# Refining a minibinder against an Arsenicicoccus DUF402 protein

The target was a DUF402 domain-containing protein from Arsenicicoccus.

Target sequence: MRGGETVAIRFSKWDASPHWAYDGCYLGADEFGHWVRVPVGARIARPGQAFDNEHESVVCLPVETGHVITTNAAPHKIRHYVDVTTAPMWRRVEGVATVAMVDLDLDVVERRTGRTYIDDEDEFADHQVLFGYPPELVTAAEARAHRMLRLVESGAEPFATVAEEWLRRAVAGA

Starting binder: DTKEKLKELEEIASALFHIMKKNGMTLKELRDKLIEYLNKNGGSGDNETKTDAHYARILAFVELKAKKEEKDQ

Folding the sequences together gives this model.
Amino acid sequence: MRGGETVAIRFSKWDASPHWAYDGCYLGADEFGHWVRVPVGARIARPGQAFDNEHESVVCLPVETGHVITTNAAPHKIRHYVDVTTAPMWRRVEGVATVAMVDLDLDVVERRTGRTYIDDEDEFADHQVLFGYPPELVTAAEARAHRMLRLVESGAEPFATVAEEWLRRAVAGA
Amino acid sequence: DTKEKLKELEEIASALFHIMKKNGMTLKELRDKLIEYLNKNGGSGDNETKTDAHYARILAFVELKAKKEEKDQ
């Protein structure tokens, strides 16, 4: 992937139905994964709901790890938003870099104030029944959410500085 | 999705896990081969998101089996 190329970001649910879809601009990679800018005005859509991004964001998409990290520009109230997912899978679709993952409902949220929590535990519980999550998947998703919570709370990277450095460079270079 | 489709996915994942182990492949190598296959044979029009989700689920099951086998050893 080249800096500046379009990246199509495609979430789905466990039954293969479409979830959030949006495009970004490729920034580069580090030990945490691939980094993609999602600018002000980027269309973020799922069946029945769409909006335009109101702030700059960067998205970290790991190579082998089951999460996606979104970091939002100040003064947006959510600093870091971590989706628990299957490991992102990269390929080209009609020449466009495309990254796909299954959303597993659990999210880790760090607010600008520093308050940090796991979100959507009720939705996760409902989807275990609705989508028939295997028990091993449930255990892995819960473990991932709690691991990410601990990393955010402890100020580990990429949450302490790395994500916001990517964001700062993306905005400056625009 | 039905219970039948989930069982099919688990069977495919078990077969891929066996092939991976038999050939001494890493999970990364298996993922790369499946993506190569998708690039050659996948991506028919309206079904691309469903195809990608299908393969993401297969890889998730393979990963879970690898973790379980490591724990059992």

All structures and binding changes described here were predicted by computation, not observed experimentally.

## Trial 1

With R to S at position 31 and L to Q at position 64 included, the binder was predicted to underperform the baseline, initially the starting design. Binder R31, in helix 2, had only grazed the target, while L64, in helix 3, lay against target E136 and L137. The variant had no reliable pose, but polar glutamine may have suited L137 poorly.

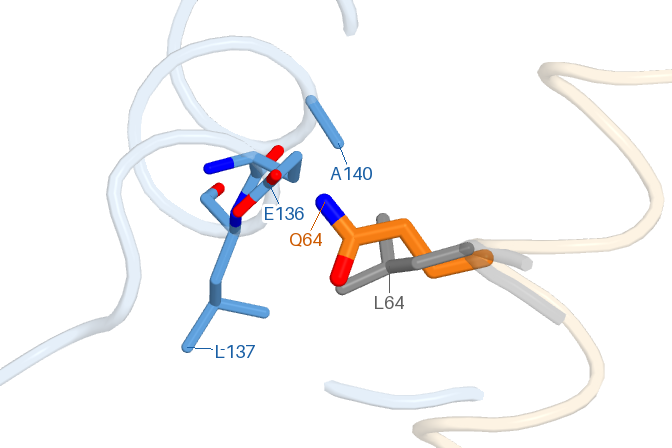
L to Q at position 64, overlaid on the earlier pose near target E136, L137 and A140, with the old side chain gray, the new one orange and target residues blue. The close-ups each come from a single predicted structure, whose polar contacts are dashed; the text goes by what most predictions agree on, which may be fewer bonds.

## Trial 2

The predicted binding outcome for N to Y at position 39 and L to N at position 64 was a loss against the baseline. Binder N39, in helix 2, had brushed target R91 and R92. No trustworthy pose emerged, though losing leucine's nonpolar contact with target L137 was again a possible cause.

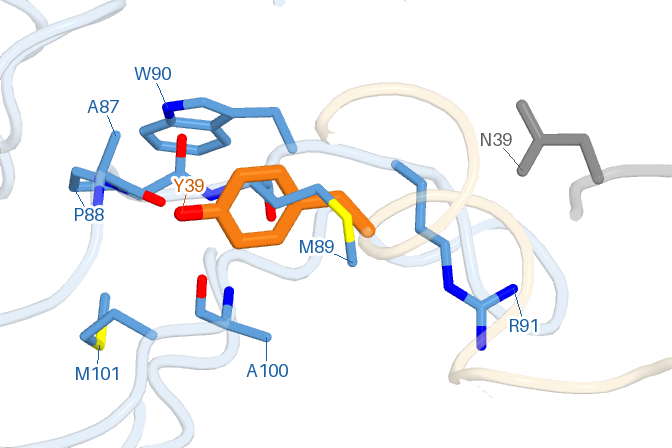
N to Y at position 39, overlaid on the earlier pose near target M89, W90 and R91.

## Trial 3

When N to D at position 39 and T to W at position 49 were modeled, the complex was stabilized, and this became the baseline. Binder T49, in helix 3, had made no lasting contact. Tryptophan reached target R10, F11, P18 and A21 and hydrogen-bonded to the F11 backbone, its broad ring apparently covering unused surface. Binder D39 settled against target R91, a suitable partner for an acid, and hydrogen-bonded to the R92 backbone. Either replacement could have helped.

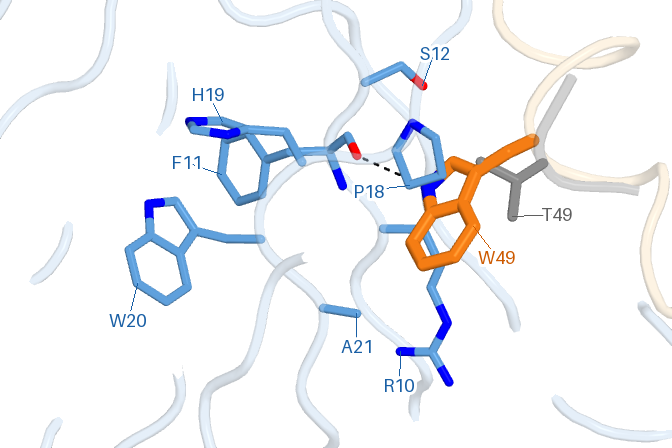
T to W at position 49, with target R10, F11, S12, P18 and A21.

## Trial 4

With S to Y at position 44 and F to I at position 61, the binder was expected to outbind the baseline, and both were kept. Binder loop residue 44 lost its hydrogen bond to target E94. In helix 3, I61 retained phenylalanine's contact with target W14 but not P134. Helix 1 contacts shifted, with binder T2 meeting target F131 and L6 moving to P134. These exchanges did not clearly explain the gain.

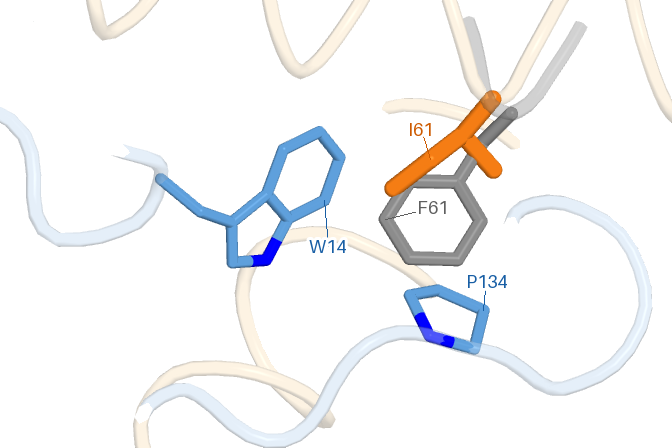
F to I at position 61, with target W14 and P134.

## Trial 5

For L to H at position 59 and A to L at position 60, the computed binding outcome was a large loss against the baseline. In helix 3, binder residue 59 gave up a faint contact with target M89, while L60 added target W14 and L137 to alanine's contact with T86. Binder D52 also lost touch with M89. Leucine may have crowded the interface, or histidine may have suited its nonpolar neighbor poorly.

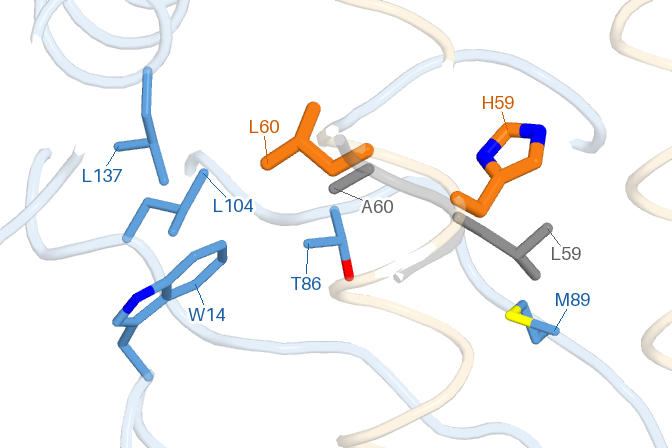
A to L at position 60 and L to H at position 59, with target W14, T86, M89 and L137.

## Trial 6

Modeling R to Q at position 31 and I to V at position 35 gave a more stable complex, which became the baseline. Binder Q31 rested on target M89, whereas arginine had skimmed V63 and E64. Smaller V35, a turn along helix 2, kept target R91 but released M89, and binder K28 gained target V63. Neutral glutamine and compact valine may together have seated this helix better.

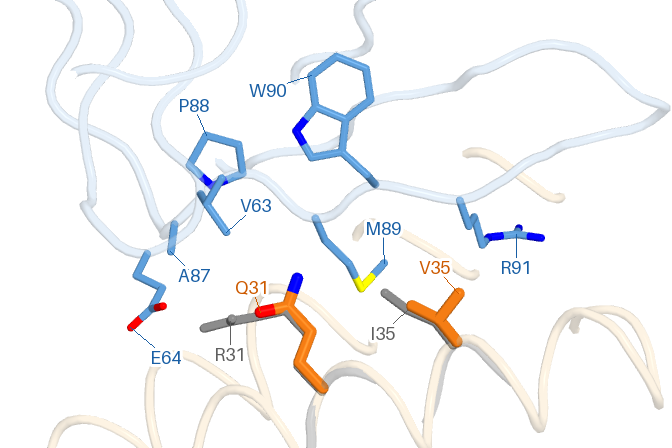
I to V at position 35 and R to Q at position 31, with target V63, E64, M89 and R91.

## Trial 7

As long as it carried L to Q at position 38 and R to G at position 57, the binder was predicted to fall far below the baseline. Binder L38, in helix 2, had leaned on target R91. R57, in helix 3, had touched target W14 and A16 and hydrogen-bonded to the W14 backbone. No dependable pose remained. Glycine could supply none of those side-chain interactions and tends to weaken helices.

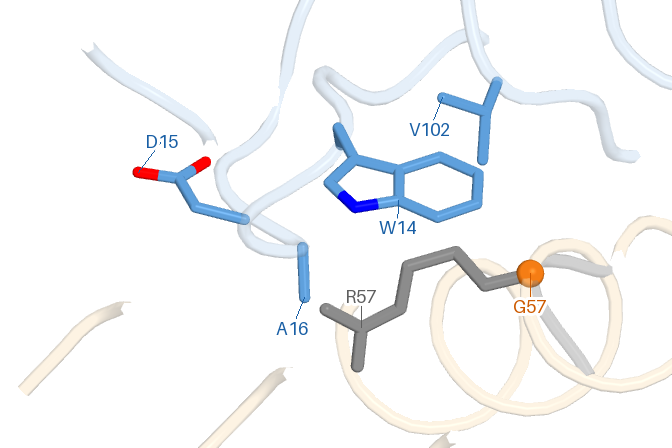
R to G at position 57, with target W14, D15 and A16.

## Trial 8

Against the baseline, W to E at position 49 and D to E at position 52 brought a large predicted loss in binding. Binder W49 had covered the target patch around F11, and D52, also in helix 3, had formed a salt bridge with target R91. The variant could not be placed with confidence. Since position 52 kept its charge, losing the ring seemed the likelier cause, though a longer acid might also have fit badly.

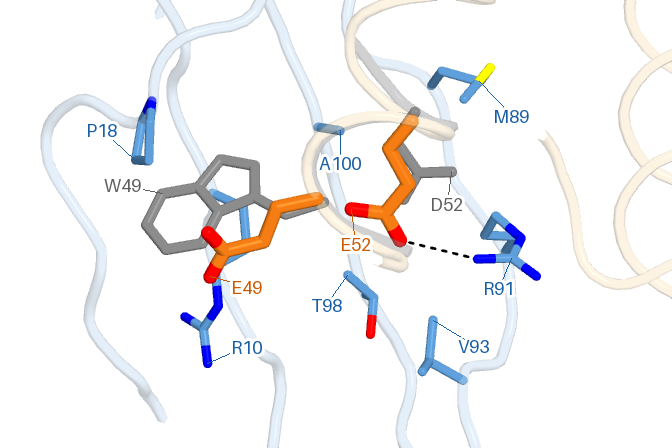
D to E at position 52 and W to E at position 49, with target R10, P18, M89 and R91.

## Trial 9

When T to L at position 2 and D to M at position 52 were modeled, the complex was stabilized, giving a new baseline. In helix 1, binder L2 made a hydrophobic contact with target F131, which threonine had lately only grazed. M52 kept aspartate's contacts with target M89, R91 and A100 and added T98. It gave up the salt bridge, but R91 formed another with binder D39 and hydrogen-bonded to the L38 backbone. This largely nonpolar site apparently suited methionine, with R91's charge met elsewhere.

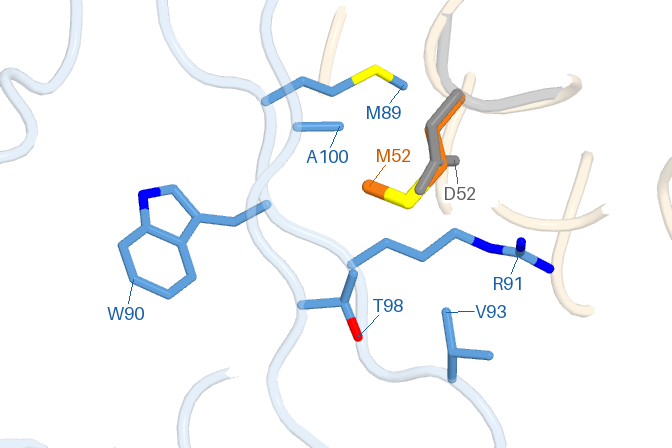
D to M at position 52, with target M89, R91, T98 and A100.

## Trial 10

With D to H at position 39 and L to N at position 64 included, the binder was expected to underperform the baseline severely. The pose was uncertain. Histidine removed the negative partner of target R91, and asparagine removed the hydrophobic partner of target L137, so both were plausible causes.

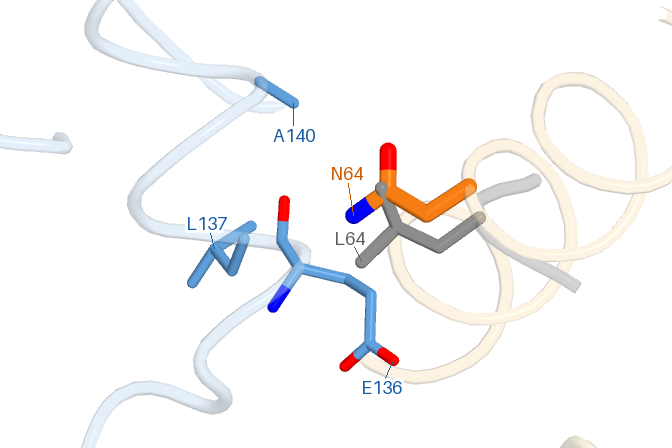
L to N at position 64, with target E136, L137 and A140.

## Trial 11

The computed binding outcome for T to V at position 51 and E to Q at position 63, both in helix 3, was a large loss against the baseline. Neither residue at binder position 51 held a steady target contact. Binder Q63 hydrogen-bonded to the backbone of target E64, which glutamate had scarcely reached. The contacts left the loss unexplained.

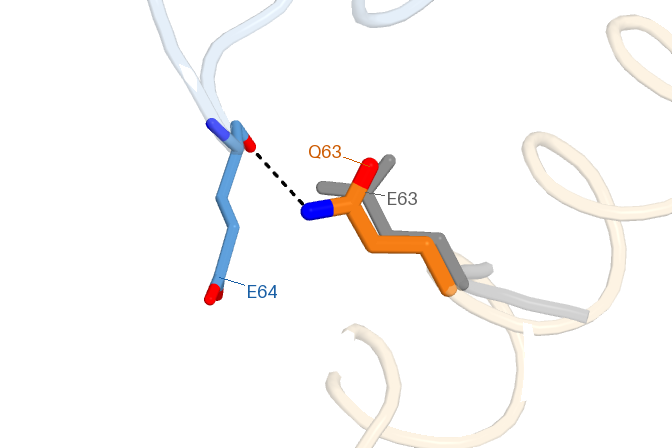
E to Q at position 63, with target E64.

## Trial 12

Modeling A to P at position 53 and R to H at position 57 strongly destabilized the complex relative to the baseline. Binder A53 had sat against target A16, and R57 against W14. No convincing pose was found. Proline probably disrupted helix 3, and the shorter histidine may have been unable to reach the W14 backbone.

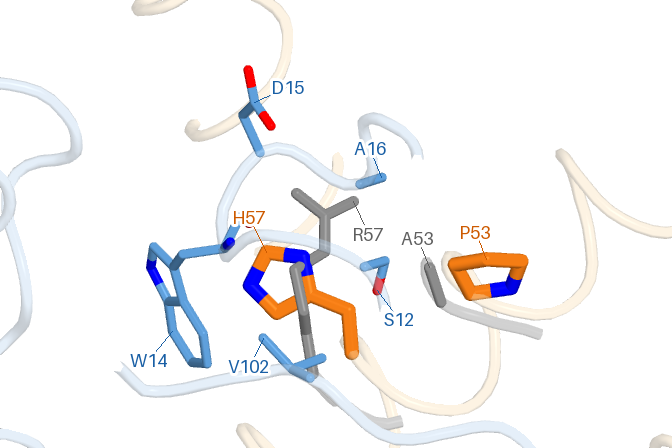
R to H at position 57 and A to P at position 53, with target S12, W14 and A16.

## Trial 13

Carrying L to F at position 2 and M to S at position 52, the binder was predicted to trail the baseline by a wide margin. Binder F2 added target D15 and L130 to its F131 contact. S52 hydrogen-bonded to target R91 but lost methionine's packing, and R91 lost its bonds to binder L38 and D39. Serine probably left the site underfilled.

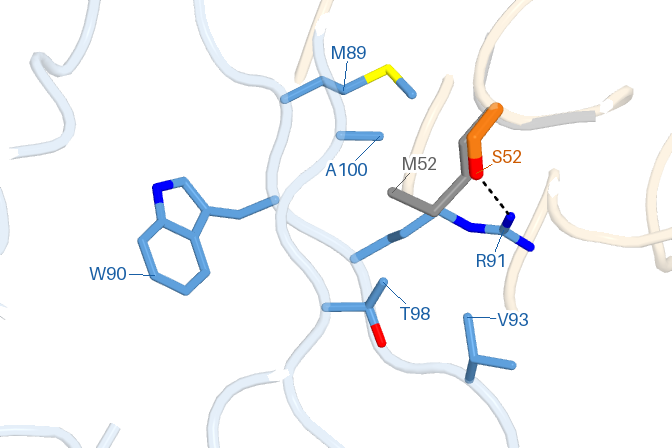
M to S at position 52, with target M89, R91, T98 and A100.

## Trial 14

For V to I at position 35 and A to D at position 53, the predicted binding outcome was a large loss against the baseline. Binder I35 regained target M89. D53 stayed against target A16 and hydrogen-bonded to S12, while binder W49 lost its hydrogen bonds to target F11 and S12 and its contact with A21. The aspartate may have competed for S12 and unsettled the tryptophan.

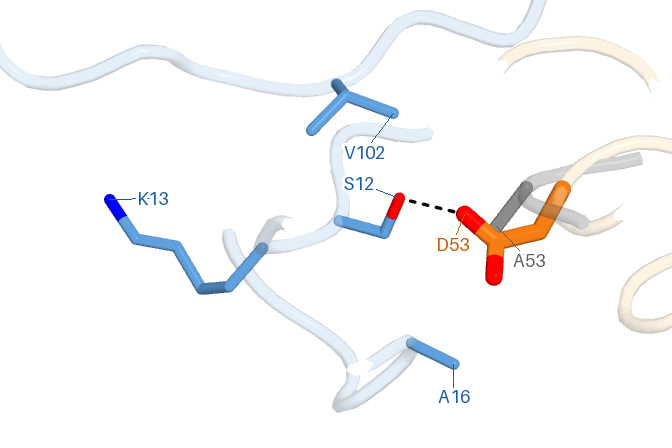
A to D at position 53, with target S12, K13 and A16.

## Trial 15

When K to W at position 28 and L to M at position 64 were modeled, the complex was less stable than the baseline. In helix 2, binder W28 added target E64 to lysine's V63 contact, and M64 added target P134 to E136 and L137. The wider contacts did not account for the result.

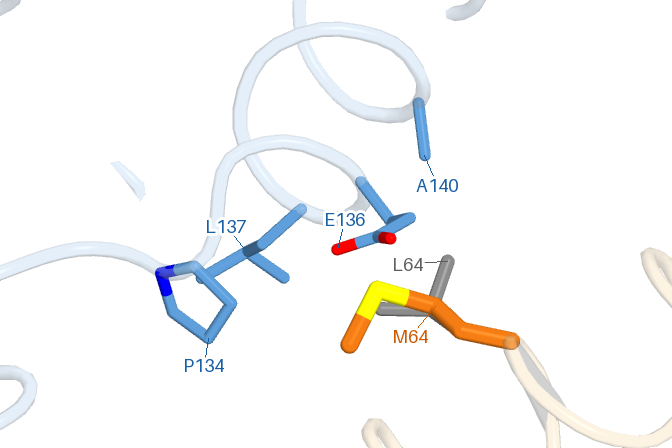
L to M at position 64, with target P134, E136 and L137.

## Trial 16

With L to A at position 59 and A to L at position 60 included, the binder was expected to do far worse than the baseline. Binder L59 had rested on target M89 and A60 on T86, and the variant's pose was unreliable. As in trial 5, removing L59 could not be separated from enlarging position 60.

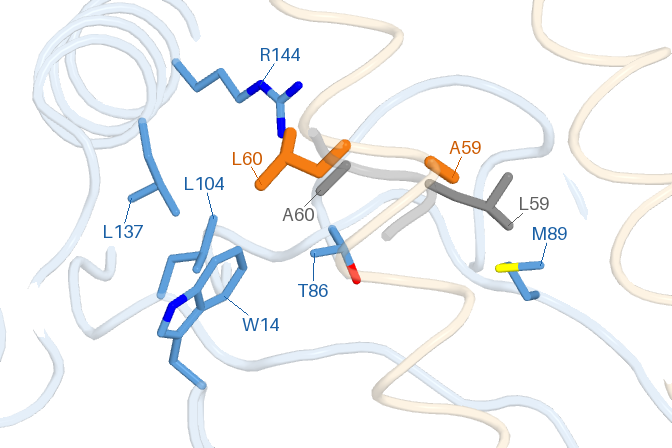
A to L at position 60 and L to A at position 59, with target W14, T86, M89 and L137.

## The final design

The best design came from trial 9 and combined the replacements of trials 3, 4, 6 and 9. It was predicted to bind far better than the starting design, with a confidently modeled interface.

Final binder: DLKEKLKELEEIASALFHIMKKNGMTLKELQDKLVEYLDKNGGYGDNEWKTMAHYARILAIVELKAKKEEKDQ

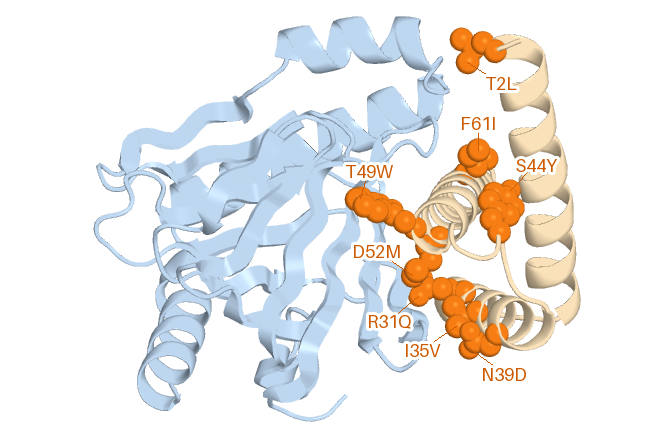
The final complex, with the target pale blue, the binder pale orange and side chains that differ from the start as orange spheres.

## What the predictions favored

Because replacements came in pairs, individual preferences remained inferences. Helix 3 carried most of the interface. The predictions favored a large aromatic at binder position 49 against target F11 and P18, and a long nonpolar side chain at 52 among target M89, R91, T98 and A100. They also favored arginine at 57 and isoleucine at 61 beside target W14, leucines at 59 and 64 against target M89 and L137, and small alanines at 53 and 60.

In helix 2, the favored arrangement placed neutral Q31 on target M89 and surrounded target R91 with nonpolar V35 and L38 and acidic D39, joined by E48 from helix 3. In helix 1, leucine at position 2 met target F131.

The predictions disfavored variants with polar residues at 38, 52 or 64 in place of nonpolar ones, proline or aspartate at 53, leucine at 60, or the loss of D39, W49 or R57. Extra contacts alone did not assure better predicted binding, particularly when established ones were disturbed.